Q: The site on GrlR, a type III secretion negative regulator from Maricaulaceae, is mostly loops, mixing charged side chains with nonpolar ones and exposed backbone. How does a minibinder satisfy all three?

The target sequence: MNNGLYIASFRTPLDDAKGVIMIQDQKVMGGDSGMYYVGSVSGPDNDLQVKMVVTNHDPSRLSVFGEFDKFALTLTGKREGDSYVFQGRADAAPSMRFEAVLEKAAD

The starting 83-residue binder: SVTVKTRRPFVEAEVVFIDEDDEENPFEVISAGIVKVPETTEVTVELDVSKLIKGHTYALGAWYYNKDGERYPKALNLLLDVN

Predicted structure:
Amino acid sequence: MNNGLYIASFRTPLDDAKGVIMIQDQKVMGGDSGMYYVGSVSGPDNDLQVKMVVTNHDPSRLSVFGEFDKFALTLTGKREGDSYVFQGRADAAPSMRFEAVLEKAAD
Amino acid sequence: SVTVKTRRPFVEAEVVFIDEDDEENPFEVISAGIVKVPETTEVTVELDVSKLIKGHTYALGAWYYNKDGERYPKALNLLLDVN
Repeated sequence: MNNGLYIASFRTPLDDAKGVIMIQDQKVMGGDSGMYYVGSVSGPDNDLQVKMVVTNHDPSRLSVFGEFDKFALTLTGKREGDSYVFQGRADAAPSMRFEAVLEKAAD
Repeated sequence: SVTVKTRRPFVEAEVVFIDEDDEENPFEVISAGIVKVPETTEVTVELDVSKLIKGHTYALGAWYYNKDGERYPKALNLLLDVN
């Protein structure tokens, strides 16, 4: 996965949100108005693996899964054109589908 | 029935089903029930299963609304297998 700054659009069946993510040498770091995320990405562009931890930094905001202060997200993904598409589950809400689309905003 | 319990008070709750076997519309929800209540943090919602497909598995989620009309999500972490 190429290094750079990405806009992430993500959703569950219950809610959606956007955040900003930096990818640097397999490290994933980012946030939005309510949550921040730290993790890693590995594998080739057709079989990407992401493990990340999402932490609430604003008690007035909620995740797309609901009232969880901290949870782990496990994703698989691939490059589709100029975007990266991911899907997976959170450990705090394993029954809910999660999708994210990352579009590069800067190098 | 299912209990919706929250940290934030609400005046309305809706429980929804998400079909785990629907590859065509995986993010579509089906309403299971709606209750309007005096401001509370907990309510039990009766589920309408009449729209569900036999042999399918459904995840449960909820939306709850505060007195100002703001909507919040809650994953319920429950599955329902329809026989």

A: Each variant offers a clue when compared with the best design so far. All structures and outcomes here are computed predictions, not measurements.

Q: Binder Glu20 forms a salt bridge with target Arg89 and a backbone hydrogen bond to target Arg97. Would E20Q leave binding unaffected?

A: Yes, predicted binding is essentially unaffected, so Glu20 stays. Glutamine keeps the backbone bond but loses the salt bridge, suggesting that the charge adds little.

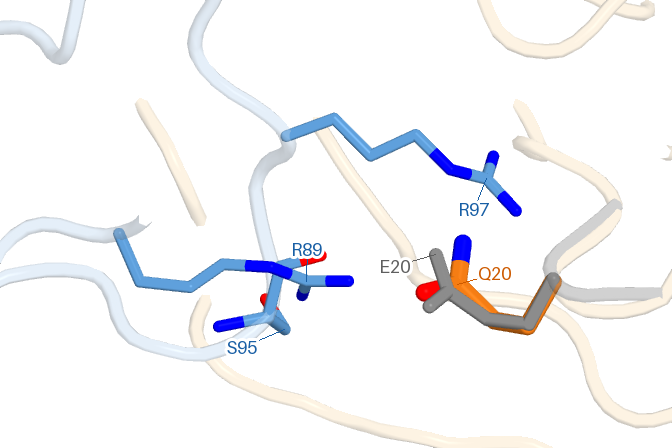
E20Q, with the old side chain gray, the new one orange, and target Arg89, Ser95 and Arg97 blue. Only one of the repeated predictions is pictured each time, with dashes for its possible hydrogen bonds; the text goes by what most predictions agree on, which may be fewer bonds.

Q: Binder Ile18 rests against target Pro13 and Met96. Should I18V keep, gain or lose binding?

A: It is predicted to keep it, and Ile18 stays. The shorter valine reaches only Pro13, so the Met96 contact seems dispensable.

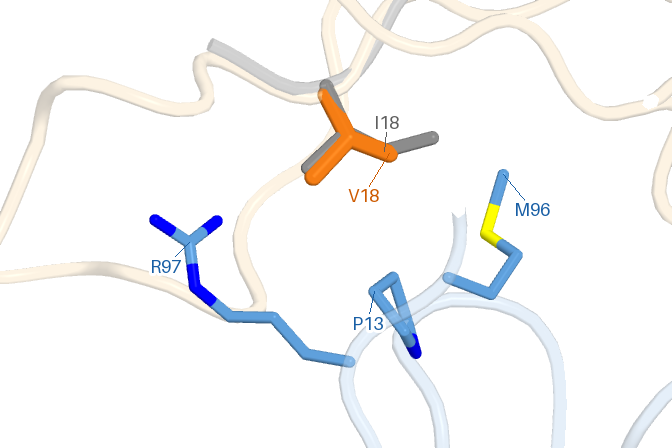
I18V beside target Pro13, Met96 and Arg97.

Q: Binder Lys74, on a strand, only grazes target Leu14, Phe65 and Gly66. True or false: K74A binds about as well as the best design so far?

A: False; it is predicted to bind better and is carried forward. Alanine grazes the same residues, while binder Arg8 gains a backbone hydrogen bond and salt bridge to target Glu67, and binder Glu20 a salt bridge to target Arg97. Removing a long, charged side chain may let the surfaces settle together.

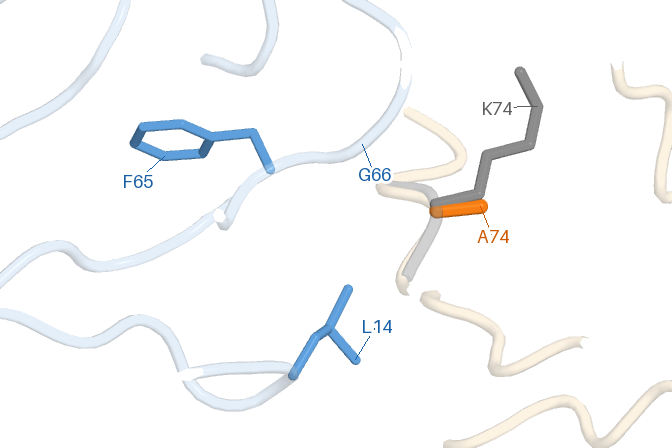
K74A beside target Leu14, Phe65 and Gly66.

Q: Binder Ile18 touches target Pro13 and Met96, and binder Asn77 hydrogen-bonds to the backbone of target Ala92. What does I18A/N77D do to engagement?

A: Predicted engagement weakens, so neither mutation is kept. Ala18 touches only Pro13, and Asp77 trades its hydrogen bond for contact with target Pro94. Binder Leu79 reaches target Ser95, but binder Asp19 and Pro26 lose their backbone bonds to target Arg97. Either mutation, or both, could be responsible.

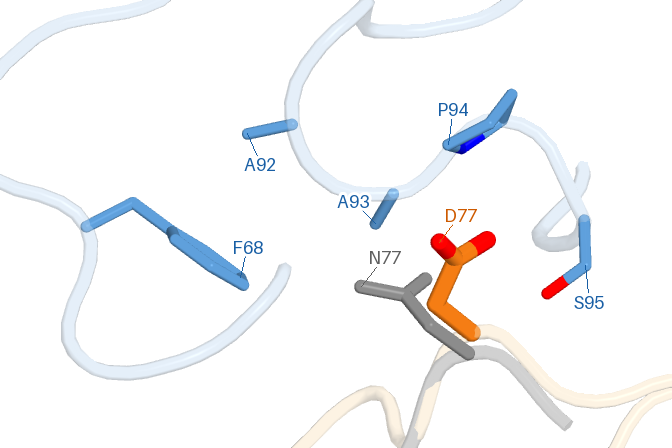
N77D beside target Ala92, Pro94 and Ser95.

Q: What affinity change is expected from N77H alone, replacing that same partner of target Ala92?

A: A predicted decrease, so Asn77 stays. Histidine also loses the bond and leans on target Pro94, and binder Leu79 again meets target Ser95. Asparagine's small amide probably suits the target backbone better than either replacement.

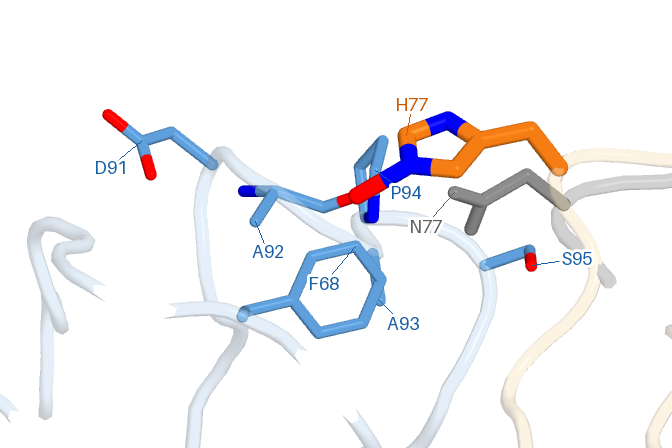
N77H beside target Ala92, Pro94 and Ser95.

Q: Binder Arg7 forms salt bridges with target Glu67 and Asp69, and also lies against Glu67 and bonds to it through the backbone. Does R7N at least match the best design so far?

A: No, it is predicted to fall short and is dropped. Asparagine still touches and hydrogen-bonds to Glu67, but both salt bridges vanish. Binder Arg8 also loses its backbone bond to Glu67, and binder Glu20 its bridge to target Arg97. This acidic loop appears to favor a long, positive side chain.

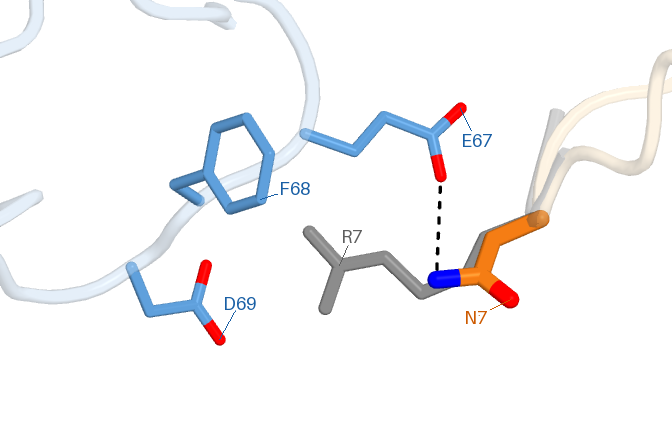
R7N beside target Glu67, Phe68 and Asp69.

Q: Binder Leu47 sits in a loop without lasting target contact. Is it true that L47I leaves binding unaffected?

A: No, predicted binding rises, and L47I joins K74A. Isoleucine makes no lasting contact either, so the contacts do not explain the gain.

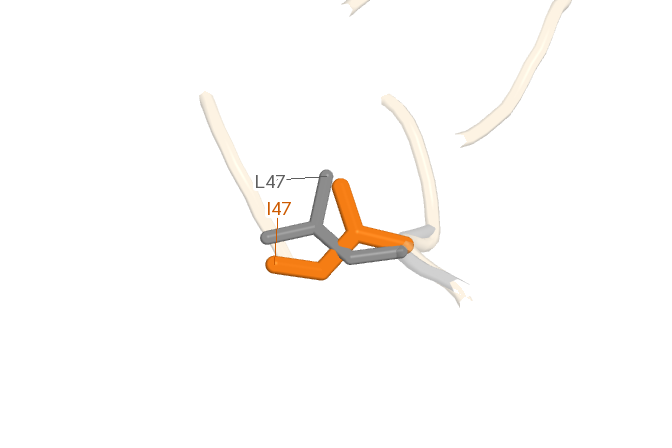
L47I, with no target residue close enough to draw.

Q: In this updated design, binder Glu20 pairs with target Arg89 and makes a backbone bond to target Arg97. Does E20Q now keep, gain or lose binding?

A: It is again expected to keep it, and Glu20 remains. The salt bridge goes and the backbone bond survives, reinforcing the inference that this charge pair is optional.

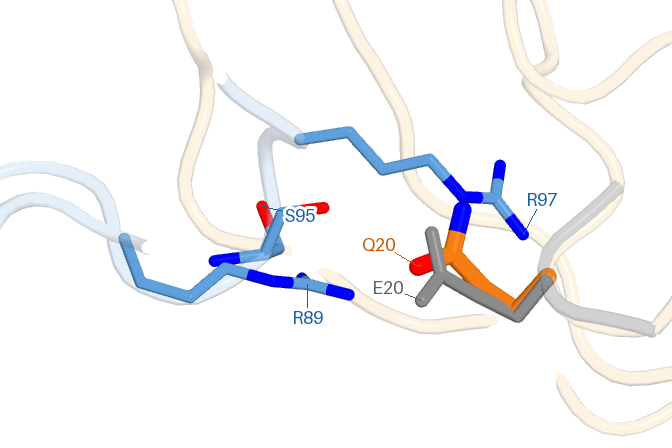
E20Q beside target Arg89, Ser95 and Arg97.

Q: Binder Thr44, on a strand, has no persistent target contact. True or false: T44I leaves binding about equal?

A: True, as modelled, so Thr44 stays. Isoleucine does not engage the target either, which may be why the change in polarity matters little.

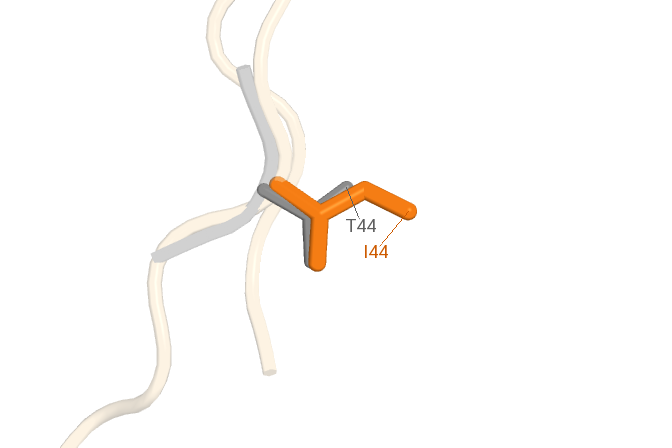
T44I, with no target residue close enough to draw.

Q: Binder Ile18 contacts target Pro13 and Met96, while binder Trp63 lies against target Leu14 and hydrogen-bonds to its backbone. Predict the consequence of I18F/W63F.

A: Far weaker predicted engagement, and the pair is discarded. Both phenylalanines keep the nonpolar contacts, and binder Ala75 gains one with target Phe68, but the bond to Leu14 disappears because phenylalanine lacks tryptophan's ring NH. That loss or extra bulk at position 18 could be the cause; this variant cannot separate them.

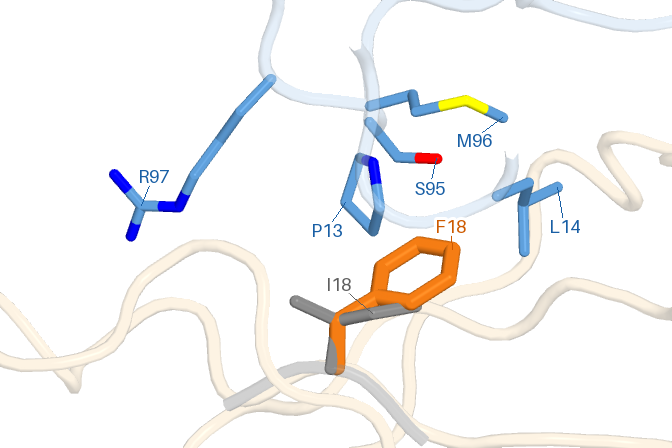
I18F beside target Pro13, Leu14 and Met96.

Q: Binder Phe27 lies across target Arg11, Thr12, Pro13, Arg97 and Glu99. What is the expected affinity change for F27Q?

A: A large predicted decrease, so Phe27 stays. Glutamine loses Arg97 but touches the rest and adds a hydrogen bond to Glu99. That apparently cannot replace a broad ring covering proline and the carbon stems of charged side chains.

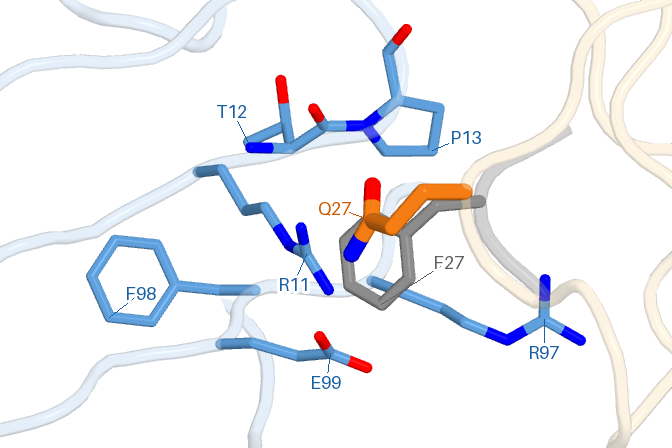
F27Q beside target Arg11, Thr12, Pro13, Arg97 and Glu99.

Q: Binder Pro26 rests on target Arg97 and makes a backbone bond to it. I need at least the binding of the best design so far. Does P26W clear that bar?

A: No, its predicted binding falls short, and Pro26 stays. Tryptophan spreads over the patch that binder Phe27 covers, and Phe27 loses target Thr12 and Pro13. Despite new contacts, including a salt bridge from binder Glu23 to Arg97, binder positions 19 and 26 lose their backbone bonds to Arg97. The large ring probably competes with its neighbor.

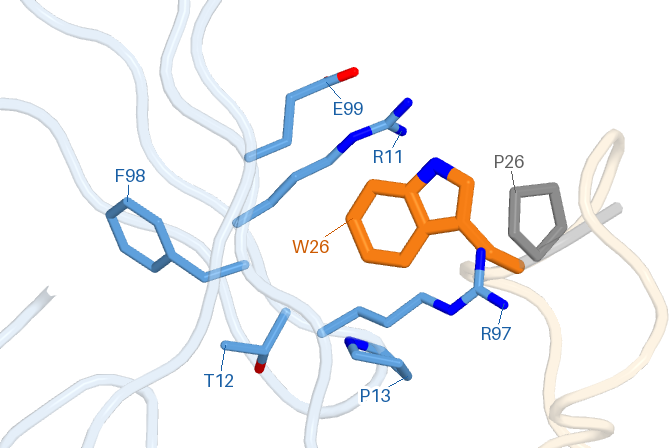
P26W beside target Arg11, Thr12, Pro13, Arg97 and Glu99.

Q: Binder Asp19 bonds to target Arg97 through its backbone. Would D19E leave binding unaffected?

A: No, predicted binding drops, so Asp19 is retained. The longer glutamate keeps both the charge and the bond, leaving the loss unexplained by contacts.

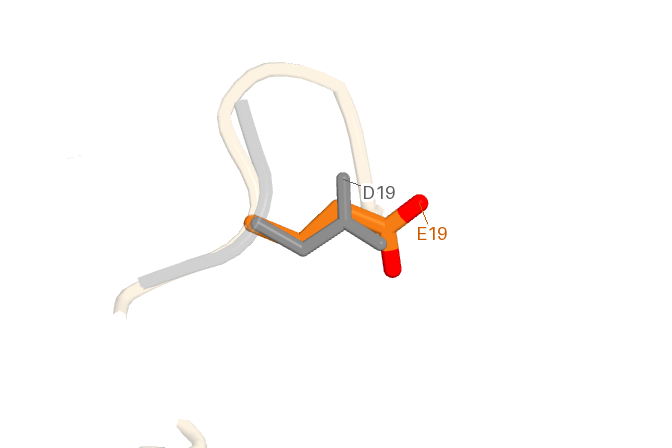
D19E, with no target residue close enough to draw.

Q: Binder Ala74 lightly brushes target Leu14, Phe65 and Gly66. Should the reversal A74K keep, gain or lose binding?

A: It is predicted to lose a great deal, so Ala74 stays. Lysine now forms a salt bridge with target Glu67, while binder Arg8 loses its own bridge there and its bond to the backbone of target Arg61. Binder Pro73 also loses target Leu62. Lysine may compete with Arg8, and new contacts elsewhere apparently do not compensate.

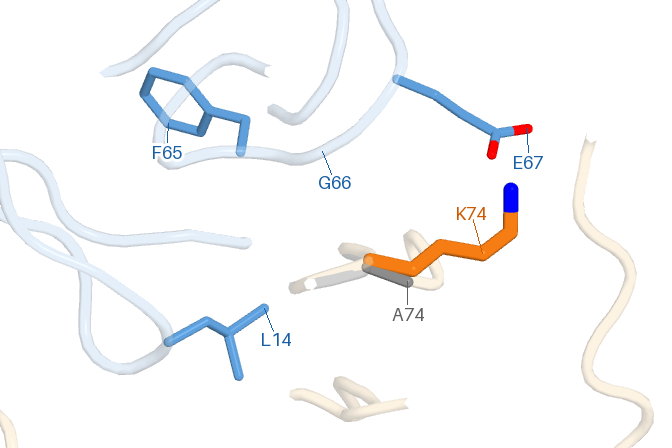
A74K beside target Leu14, Phe65, Gly66 and Glu67.

Q: F27K replaces the binder ring covering target Arg11, Thr12, Pro13, Arg97 and Glu99. True or false: binding stays about equal?

A: False; predicted binding is far worse, and Phe27 remains. Lysine pairs with target Asp16 but sits near the like charge of Arg11 and loses the ring's packing. Binder Asp19 and Glu20 also lose their backbone bonds to Arg97. Together with F27Q, this suggests that the missing ring matters beyond any repulsion.

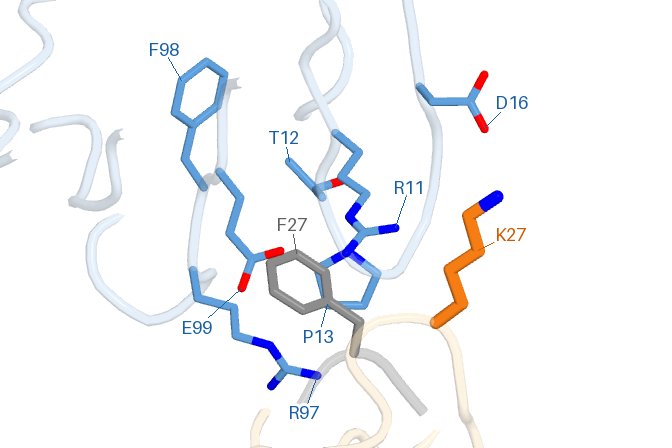
F27K beside target Arg11, Pro13, Asp16 and Arg97.

Q: Binder Val29 touches target Pro13, and binder Tyr72 touches target Leu62. Predict the effect of V29T/Y72K on engagement.

A: Predicted engagement strengthens, and both mutations are kept. Threonine, shaped like valine, still meets Pro13, and lysine, with its long carbon stem, still meets Leu62. The unchanged contacts do not explain the gain, and neither mutation can be credited alone.

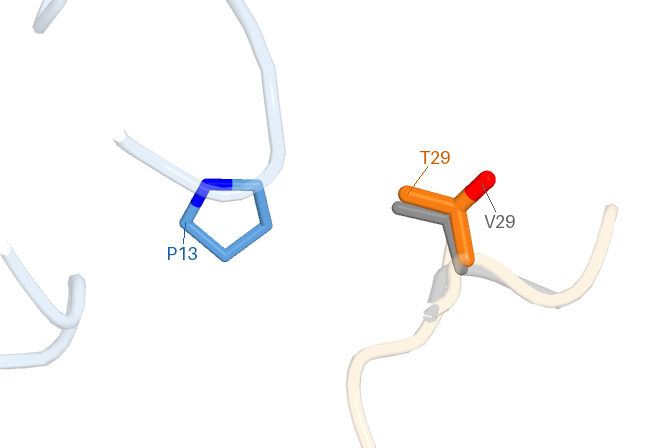
V29T beside target Pro13.

Q: Which design is best overall?

A: The one carrying V29T/L47I/Y72K/K74A, predicted to bind far better than the start, with a confidently modelled interface.

Its sequence: SVTVKTRRPFVEAEVVFIDEDDEENPFETISAGIVKVPETTEVTVEIDVSKLIKGHTYALGAWYYNKDGERKPAALNLLLDVN

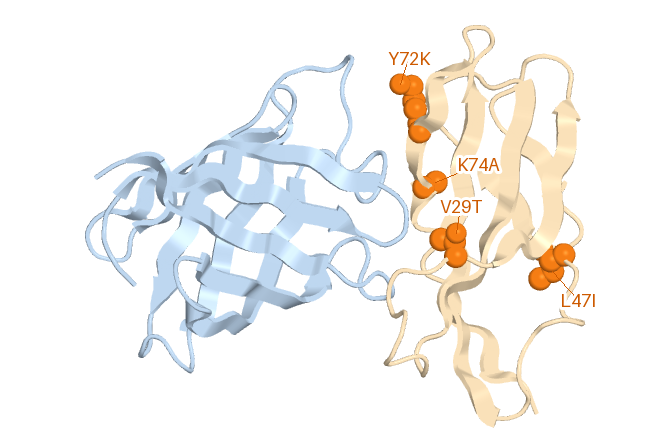
The final complex, with the target pale blue, the binder pale orange and side chains that differ from the start as orange spheres.

Q: What does this target want from a binder?

A: The predictions favor an aromatic ring at binder position 27 over target Pro13, arginine at 7 facing target Glu67 and Asp69, asparagine at 77 for the backbone of target Ala92, and a small side chain at 74. They also favor keeping binder Asp19 and Pro26, whose backbones hold target Arg97, and Ile47, for reasons unclear. Paired mutations give less certain support to binder Trp63, a medium nonpolar residue at 18, and Thr29 with Lys72.

The charge at binder position 20 looks optional. The predictions disfavor polar replacements at 27, a bulky ring at 26 and lysine at 74, each of which adds a hydrogen bond or salt bridge while costing existing contacts.